The target is a DUF3048 C-terminal domain-containing protein from Nocardioides.

Target sequence: MGHRGRPPQGGKATSLTADFGNHSTSWQYQGGTYVNTNSYAAQGDQFPADSVLVMRVKVGDAGYRDPAGYPVPETKFEGTGAALLFHGGRVVRGTWEKDGLTGTIQLSTKDGELTVPAGHVWVELVPAVNGDVTFAK

Starting nanobody, numbered sequentially along the chain: QVQLVETGGGLVQAGGSLRLSCATSGFTFNILSSGWYRQAPGKERELVASITSGGGTAYADSVKGRFTISRDNAKNTISLEMNSLKPDDTAVYYCNIIIVAGRLTDNWGQGTQVTVSS

This is the structural model for those sequences.
């Protein structure tokens, strides 16, 4: 498959929940893909994902609410943060880095560049301070 | 490969409105983040507005309440509605996307000039 190098090894992780503070998303590894287990109304028209990439990001408050009454988050993609790549029923921990708002972005582990396997990737941007990411074997 | 084409720039009087549009193509993987940046002469490029794959937005303080970013995934288009334009909004505006295609790749358009006259 394209872009496949030797993937980093990771621990078993067959389910995950991303907690954004005011809502959460949950995924279950089933039959080779991650299936979202939230209600349809919370997730729109989502397809099963081959990978789920979670990035821990700085998120502030934009100062107003959406039509449903939830605070609108303000996410500025810069600096560094934790990353978790869920693929194949396993999780690899890494770091993302972006040098300023206009700089390049990189994804890495202690062993070098972390690449995301080919296929459909769902990305979760989880607040570093008031959010959380949990997973089970 | 990945192409971003901005349209909608031009000359407008203060208080006027413009809509910038960015057509994106040349990729088959999810967009992580999309945005509009601007660079005025003698200044560094700055974020104007961004929208994430989950719909979360961010705006520069100087444009909050006046500018609105939106994304149409069916048309692969990122738009910036600019209202109540001020001379200080004069800049080259750049479309940006970050996509996941093996690596995270940061992709930029060529820019479109917006000039606001007093």
């Amino acid at each position: 498959m394209g872009h496949r190098g030797r993937p980093p090894q990771g621990g078993k992780a067959t389910s995950l929940t991303a907690d954004f503070g005011n809502h959460s998303t949950s995924w279950q590894y089933q039959g080779g893909t991650y299936v979202n287990t939230n209600s349809y109304a919370a997730q729109g028209d989502q397809f099963p994902a081959d990978s789920v990439l979670v990035m821990r990001v700085k998120v502030g408050d934009a100062g107003y609410r959406d039509p449903a009454g939830y605070p609108v988050p303000e996410t500025k993609f810069e600096g560094t943060g934790a990353a978790l790549l869920f693929h194949g029923g396993r999780v690899v921990r890494g770091t993302w880095e972006k040098d300023g708002l206009t700089g390049t972005i990189q994804l890495s582990t202690k062993d070098g560049e972390l690449t995301v396997p080919a296929g459909h990737v769902w990305v979760e941007l989880v607040p570093a301070v008031n959010g959380d990411v949990t997973f089970a074997k | 490969q990945v192409q971003l084409v901005e349209t909608g720039g031009g000359l407008v009087q203060a208080g006027g409105s413009l809509r910038l549009s960015c057509a994106t193509s040349g990729f088959t993987f999810n967009i992580l983040s999309s945005g509009w940046y601007r660079q005025a002469p003698g200044k560094e490029r700055e974020l104007v507005a961004s929208i994430t794959s989950g719909g979360g937005t961010a705006y520069a303080d100087s444009v909050k309440g006046r500018f609105t970013i939106s994304r149409d995934n069916a048309k692969n288009t990122i738009s910036l509605e600019m209202n109540s334009l001020k001379p200080d909004d004069t800049a080259v505006y750049y479309c940006n996307i970050i996509i996941v295609a093996g690596r995270l790749t940061d992709n930029w358009g060529q820019g479109t000039q917006v000039t606001v006259s007093s």

All structures here, and all verdicts on whether an edit helps or harms binding, are computed rather than measured.

## Variant 1

L32F and L104A loosen the binder's predicted hold compared with the starting design, our first baseline. Binder Leu32 in CDR1 nestles against target Met55, Phe77, Val123 and Leu125, while binder Leu104 in CDR3 meets target Met55, Ile105 and Leu107. The variant cannot be placed reliably, so its contacts are unknown. Phenylalanine may crowd this hydrophobic surface, or alanine may leave a gap.

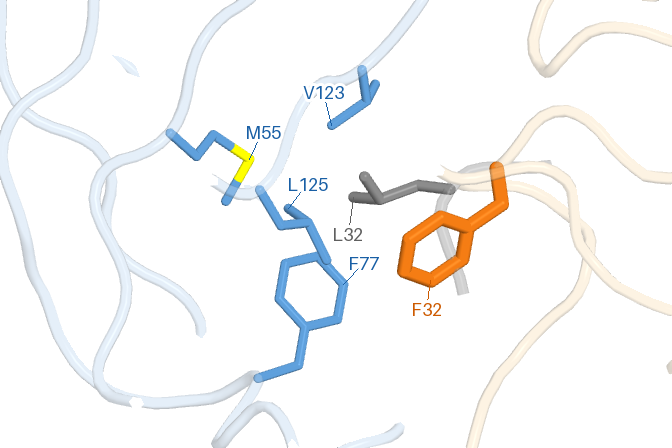
L32F, with the old side chain gray, the new one orange, and target Met55, Phe77, Val123 and Leu125 blue. Dashes in these pictures mark polar contacts in a single prediction; the description keeps to bonds found in a majority of the models.

## Variant 2

The binder carrying L32N, S53Y and G102S shows a loss of predicted affinity and has no dependable pose. Asparagine would put a polar amide among leucine's greasy partners. In the baseline, binder Ser53 only grazes target Val123, and binder Gly102 makes a backbone-to-backbone hydrogen bond with target Val116. Extra bulk at either position could also interfere.

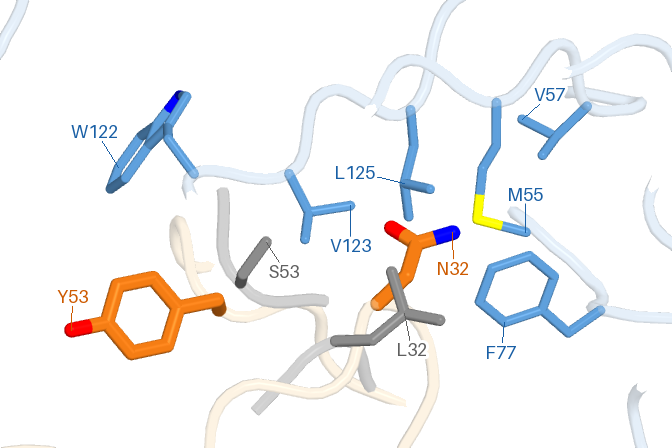
L32N and S53Y, laid onto the baseline pose near target Met55, Phe77, Trp122, Val123 and Leu125.

## Variant 3

Checked in silico, S33A with A58R looks like a downgrade, so the starting design remains the baseline. Binder Ser33 rests against target Phe77, and binder Ala58 against target Glu74. Arginine might seem a natural partner for that glutamate, but target Lys76 is also close and could repel it. With no trustworthy pose, the cause stays open.

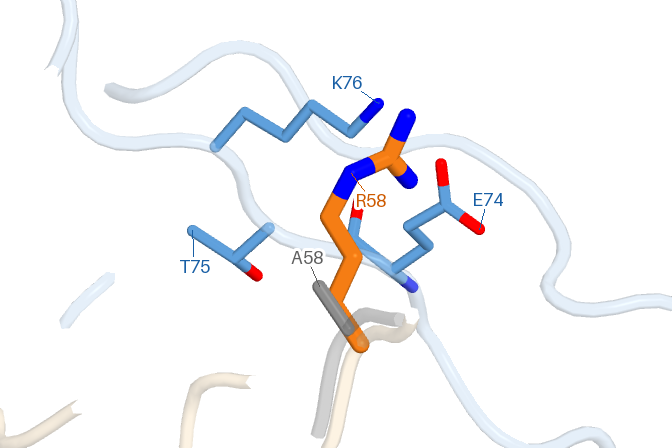
A58R, laid onto the baseline pose beside target Glu74, Thr75 and Lys76.

## Variant 4

For F29N, T57K and D106T, the model predicts greatly improved binding, and all three enter the baseline. Binder Phe29 has no steady target contact, whereas Asn29 touches target Val121 and hydrogen-bonds to its backbone. Neighbouring binder Asn30 now meets target Trp122 and bonds to the backbone of target Val123.

In CDR2, Lys57 replaces a glancing contact with a backbone-to-backbone hydrogen bond to target Thr75, which does not use the lysine's charge. Binder Thr106 gives up aspartate's salt bridge to target Lys98 and only brushes the target. The new hydrogen bonds may outweigh that loss, though no edit can be credited alone.

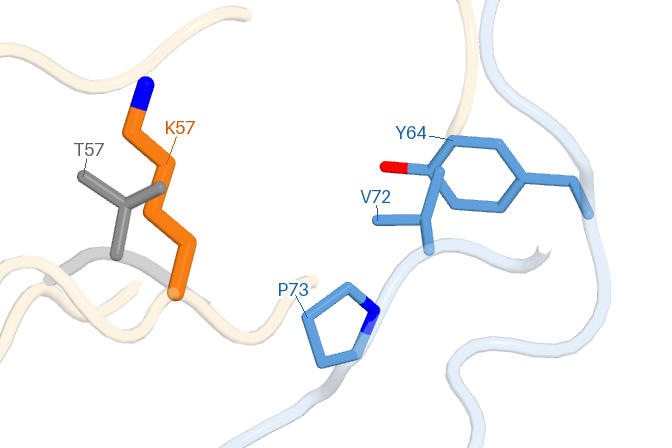
T57K with target Tyr64, Val72 and Pro73.

## Variant 5

With N30S and S50R, predicted binding worsens sharply, and no reliable pose emerges. Serine may be too short to keep binder Asn30's bond to the backbone of target Val123. Binder Ser50 lies just within reach of target Thr75, where a long, charged arginine may not fit.

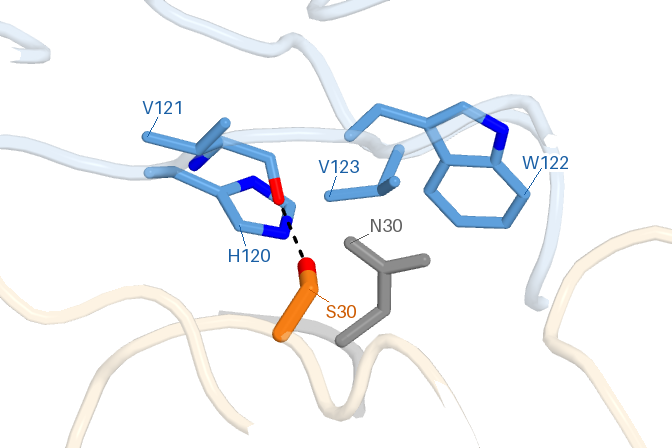
N30S with target His120, Val121, Trp122 and Val123.

## Variant 6

T52F, A58D and Y59S tighten the predicted hold and are carried forward. Binder Phe52 keeps threonine's contacts with target Thr75 and Leu125 and also reaches target Phe77, plausibly burying more hydrophobic surface. Binder Asp58 forms a salt bridge with target Lys76, despite the like charge of nearby target Glu74. Binder Ser59 hydrogen-bonds through its backbone to that glutamate, which tyrosine only skims.

Elsewhere, binder Ser53 takes over from Asn30 in bonding to the backbone of target Val123, and binder Tyr37 loses its bond to target Leu101. The gain appears to be the net result of several trades.

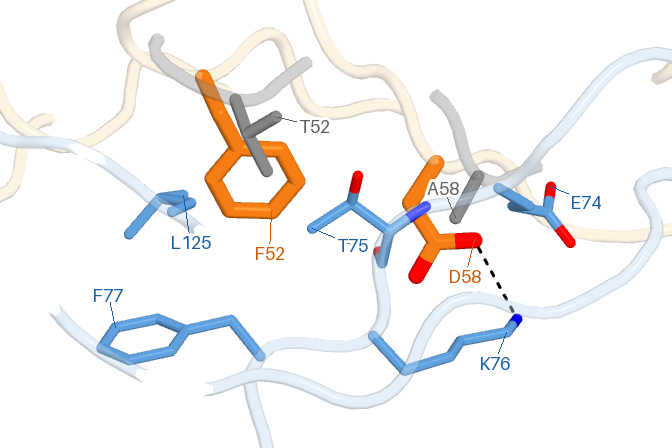
A58D and T52F with target Glu74, Thr75, Lys76, Phe77 and Leu125.

## Variant 7

Compared with the new baseline, the binder carrying L32W, K57R and S59H shows a large loss of predicted affinity. It cannot be positioned with confidence. Binder Lys57 and Ser59 bond to the target through their backbones, which other residues could in principle do too. Suspicion therefore leans toward bulky tryptophan in the space that binder Leu32 fills.

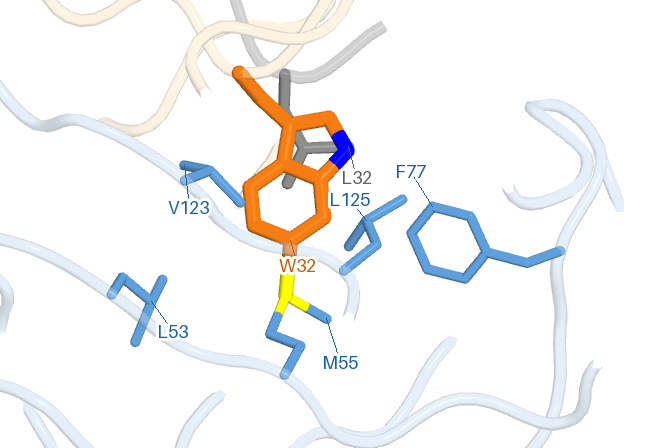
L32W with target Leu53, Met55, Phe77, Val123 and Leu125.

## Variant 8

In silico, T28Q, V100A and L104N look like a major downgrade, with no settled pose. Binder Thr28 scarcely meets the target, but binder Val100 lies against target Val116 and Val121. Trimming that valine while making binder Leu104 polar probably erodes the hydrophobic face of CDR3.

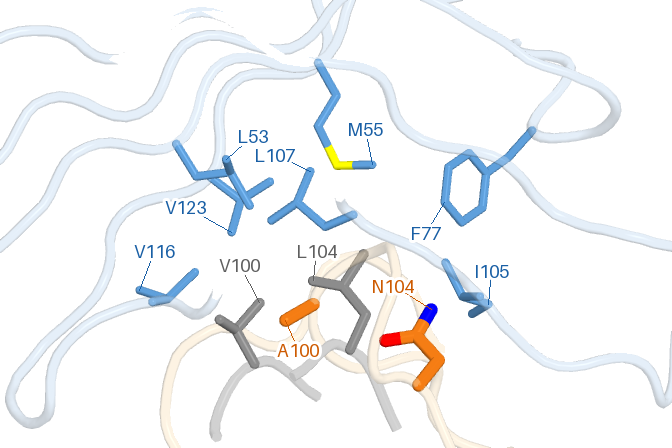
L104N and V100A, laid onto the baseline pose near target Met55, Ile105, Leu107 and Val116.

## Variant 9

The prediction for N30D, I98L and R103Y is severely impaired binding. The pose is uncertain, and each edit has a plausible cost. In this baseline, binder Asn30 bonds to the backbone of target Val121, and aspartate lacks its amide donor. Leucine changes the branching of binder Ile98 against target Phe77 and Ile105. Tyrosine cannot keep binder Arg103's salt bridge with target Glu113.

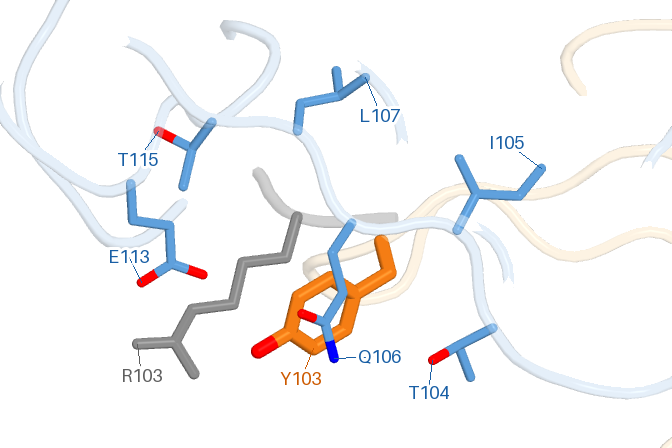
R103Y with target Ile105, Gln106, Leu107, Glu113 and Thr115.

## Variant 10

With N30Y and G102R, predicted binding improves, and both join the baseline. Where binder Asn30 touches target Val121 and Trp122, Tyr30 also spans target Val123, and its hydrogen bond goes to that residue's backbone instead of Val121's. A ring tipped with a hydroxyl seems well suited to a strand offering both nonpolar surface and backbone partners.

Binder Arg102 keeps glycine's backbone bond with target Val116 and adds contact with target Thr115. Either edit may drive the gain, which comes even though binder Leu32 loses target Met55 and binder Ser53 loses its bond to target Val123.

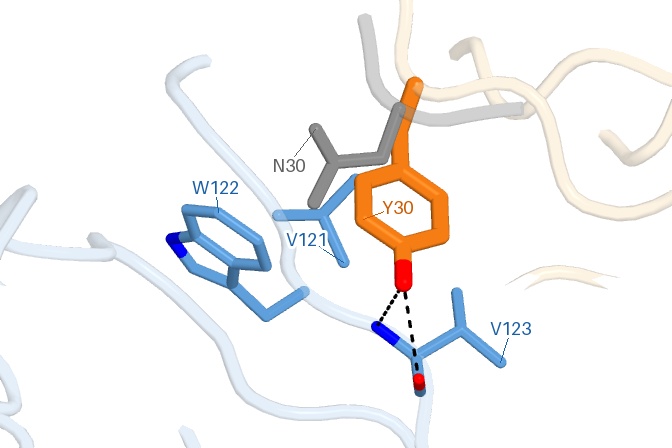
N30Y with target Val121, Trp122 and Val123.

## Variant 11

Y30F, S53P and T106F leave the predicted hold much looser, and the binder finds no convincing placement. Phenylalanine lacks binder Tyr30's hydroxyl. Binder Ser53 and Thr106 make only marginal contacts, but that need not make them free to change: proline could distort CDR2, and a large ring could crowd target Gly103 and Ile105.

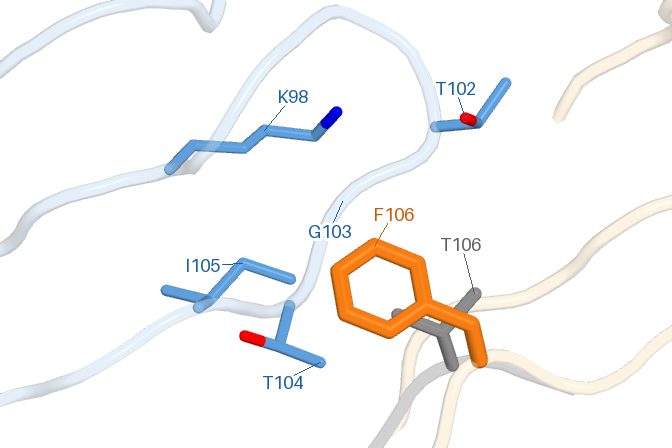
T106F, laid onto the baseline pose near target Lys98, Thr102, Gly103 and Ile105.

## Variant 12

Checked computationally, Y30N, G56S and R102E look like a steep downgrade. Binder Asn30 hydrogen-bonds to target His120 and the backbones of target Gly119 and Val121, but gives up tyrosine's contacts with target Trp122 and Val123. Additional hydrogen bonds evidently do not guarantee a better design.

Binder Ser56 remains peripheral, and binder Glu102 keeps arginine's contacts. Since earlier baselines also carry Asn30, the charge reversal may contribute, although the contacts do not show how.

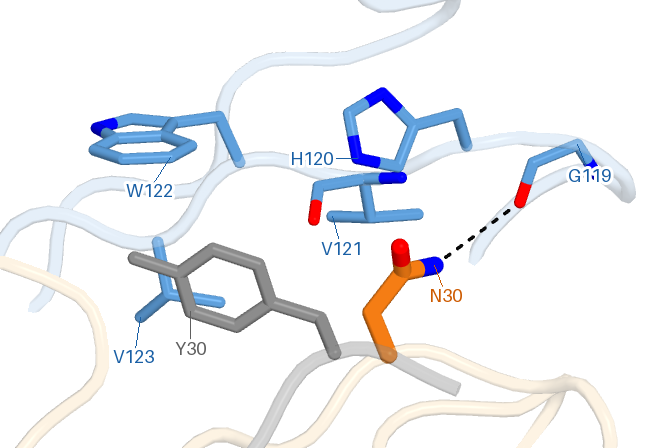
Y30N with target Gly119, His120, Val121, Trp122 and Val123.

## Variant 13

For Y30N, F52Y and R103G, the model reports strongly impaired binding. Binder Asn30 now only skims the strand that tyrosine covers, and binder Gly103 forfeits the salt bridge with target Glu113. Binder Tyr52 retains phenylalanine's partners, making it a less obvious cause. Contacts also lapse elsewhere, including binder Ile98 with target Phe77, which suggests a wider shift in fit.

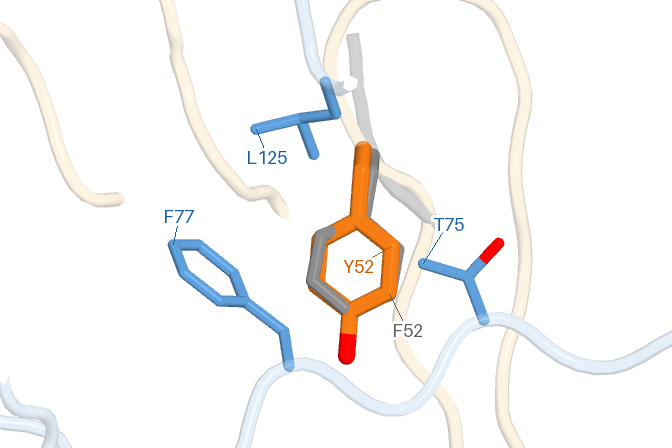
F52Y with target Thr75, Phe77 and Leu125.

## Variant 14

With L32Y and G56I, predicted binding worsens greatly, leaving no credible pose. Tyrosine would bring bulk and a hydroxyl to where binder Leu32 meets target Phe77, Val123 and Leu125. Binder Gly56 has little contact with target Thr75, but isoleucine could restrict the shape of its loop.

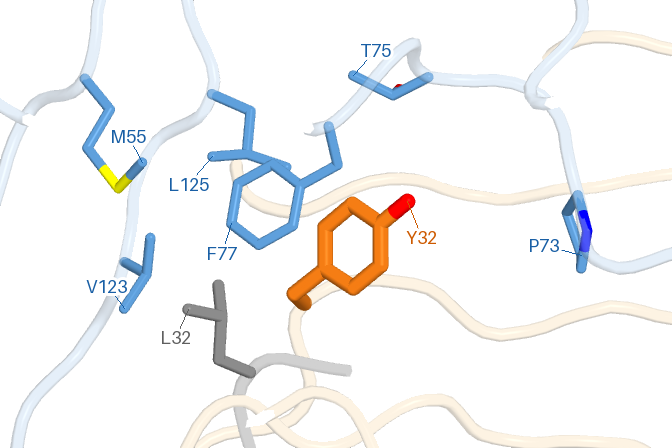
L32Y with target Met55, Thr75, Phe77, Val123 and Leu125.

## Variant 15

Y30F, S53Q and G56D make the predicted hold far looser than the baseline's. Binder Phe30 still lies along target Val121, Trp122 and Val123, but tyrosine's hydrogen bond is gone. Binder Gln53 stays marginal, and binder Asp56 gains a hydrogen bond to target Thr75 without rescuing the design. This points to a role for the hydroxyl, though the other edits may carry costs of their own.

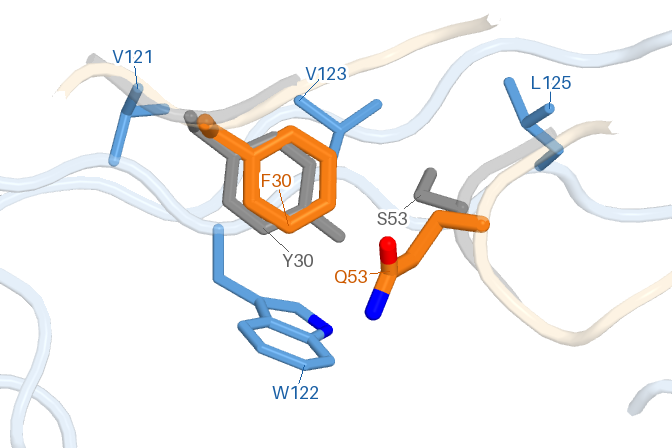
Y30F and S53Q with target Val121, Trp122, Val123 and Leu125.

## Variant 16

The binder carrying L32N and L104M shows a large loss of predicted affinity and cannot be placed reliably. Asparagine again puts a polar group at binder Leu32's hydrophobic site. Methionine stays nonpolar, but it is longer and more flexible than binder Leu104 and may fit less well against target Met55, Ile105 and Leu107.

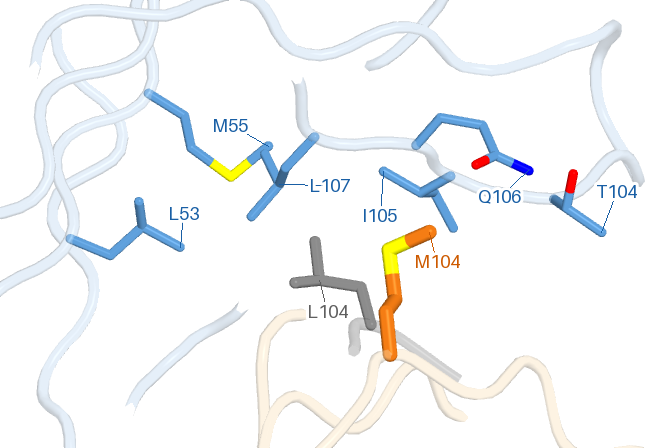
L104M, laid onto the baseline pose near target Leu53, Met55, Ile105 and Leu107.

## What the predictions favor

The best design is variant 10, which carries F29N, N30Y, T52F, T57K, A58D, Y59S, G102R and D106T. It is predicted to bind far better than the start, with a confidently modelled interface.

Final sequence: QVQLVETGGGLVQAGGSLRLSCATSGFTNYILSSGWYRQAPGKERELVASIFSGGGKDSADSVKGRFTISRDNAKNTISLEMNSLKPDDTAVYYCNIIIVARRLTTNWGQGTQVTVSS

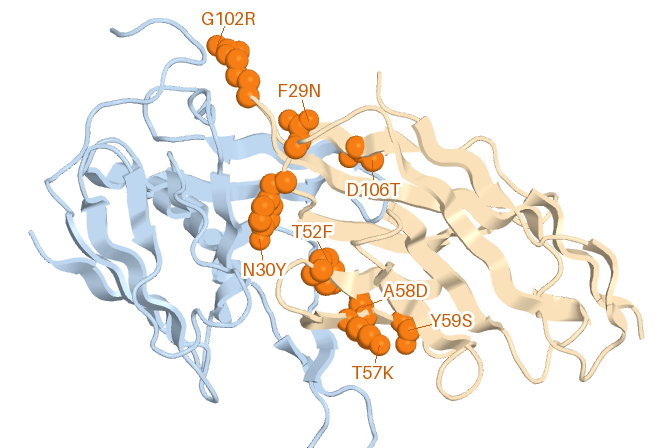
The final complex, with the target pale blue, the binder pale orange and side chains that differ from the start as orange spheres.

The predictions favor a closely fitted hydrophobic centre. Binder Leu32, Phe52 and Ile98 gather around target Phe77, binder Val100 covers target Val116 and Val121, and binder Leu104 meets target Met55, Ile105 and Leu107. At binder position 30 they favor tyrosine, which offers both a ring to lie along the target strand and a hydroxyl to bond to its backbone.

Around this centre, binder positions 57, 59 and 102 bond through their backbones to target Thr75, Glu74 and Val116, respectively, and the binder's framework Tyr37 bonds to the backbone of target Leu101. Charges are matched locally: binder Asp58 with target Lys76, binder Lys64 with target Glu74, and binder Arg103 with target Glu113.

In the binder, the predictions argue against aromatic or polar replacements for Leu32, replacing Leu104, dropping Tyr30's hydroxyl and removing Arg103's charge. Every variant combines edits, so these preferences are inferences, best supported where different combinations agree, as they do for keeping Tyr30, Leu32 and Leu104.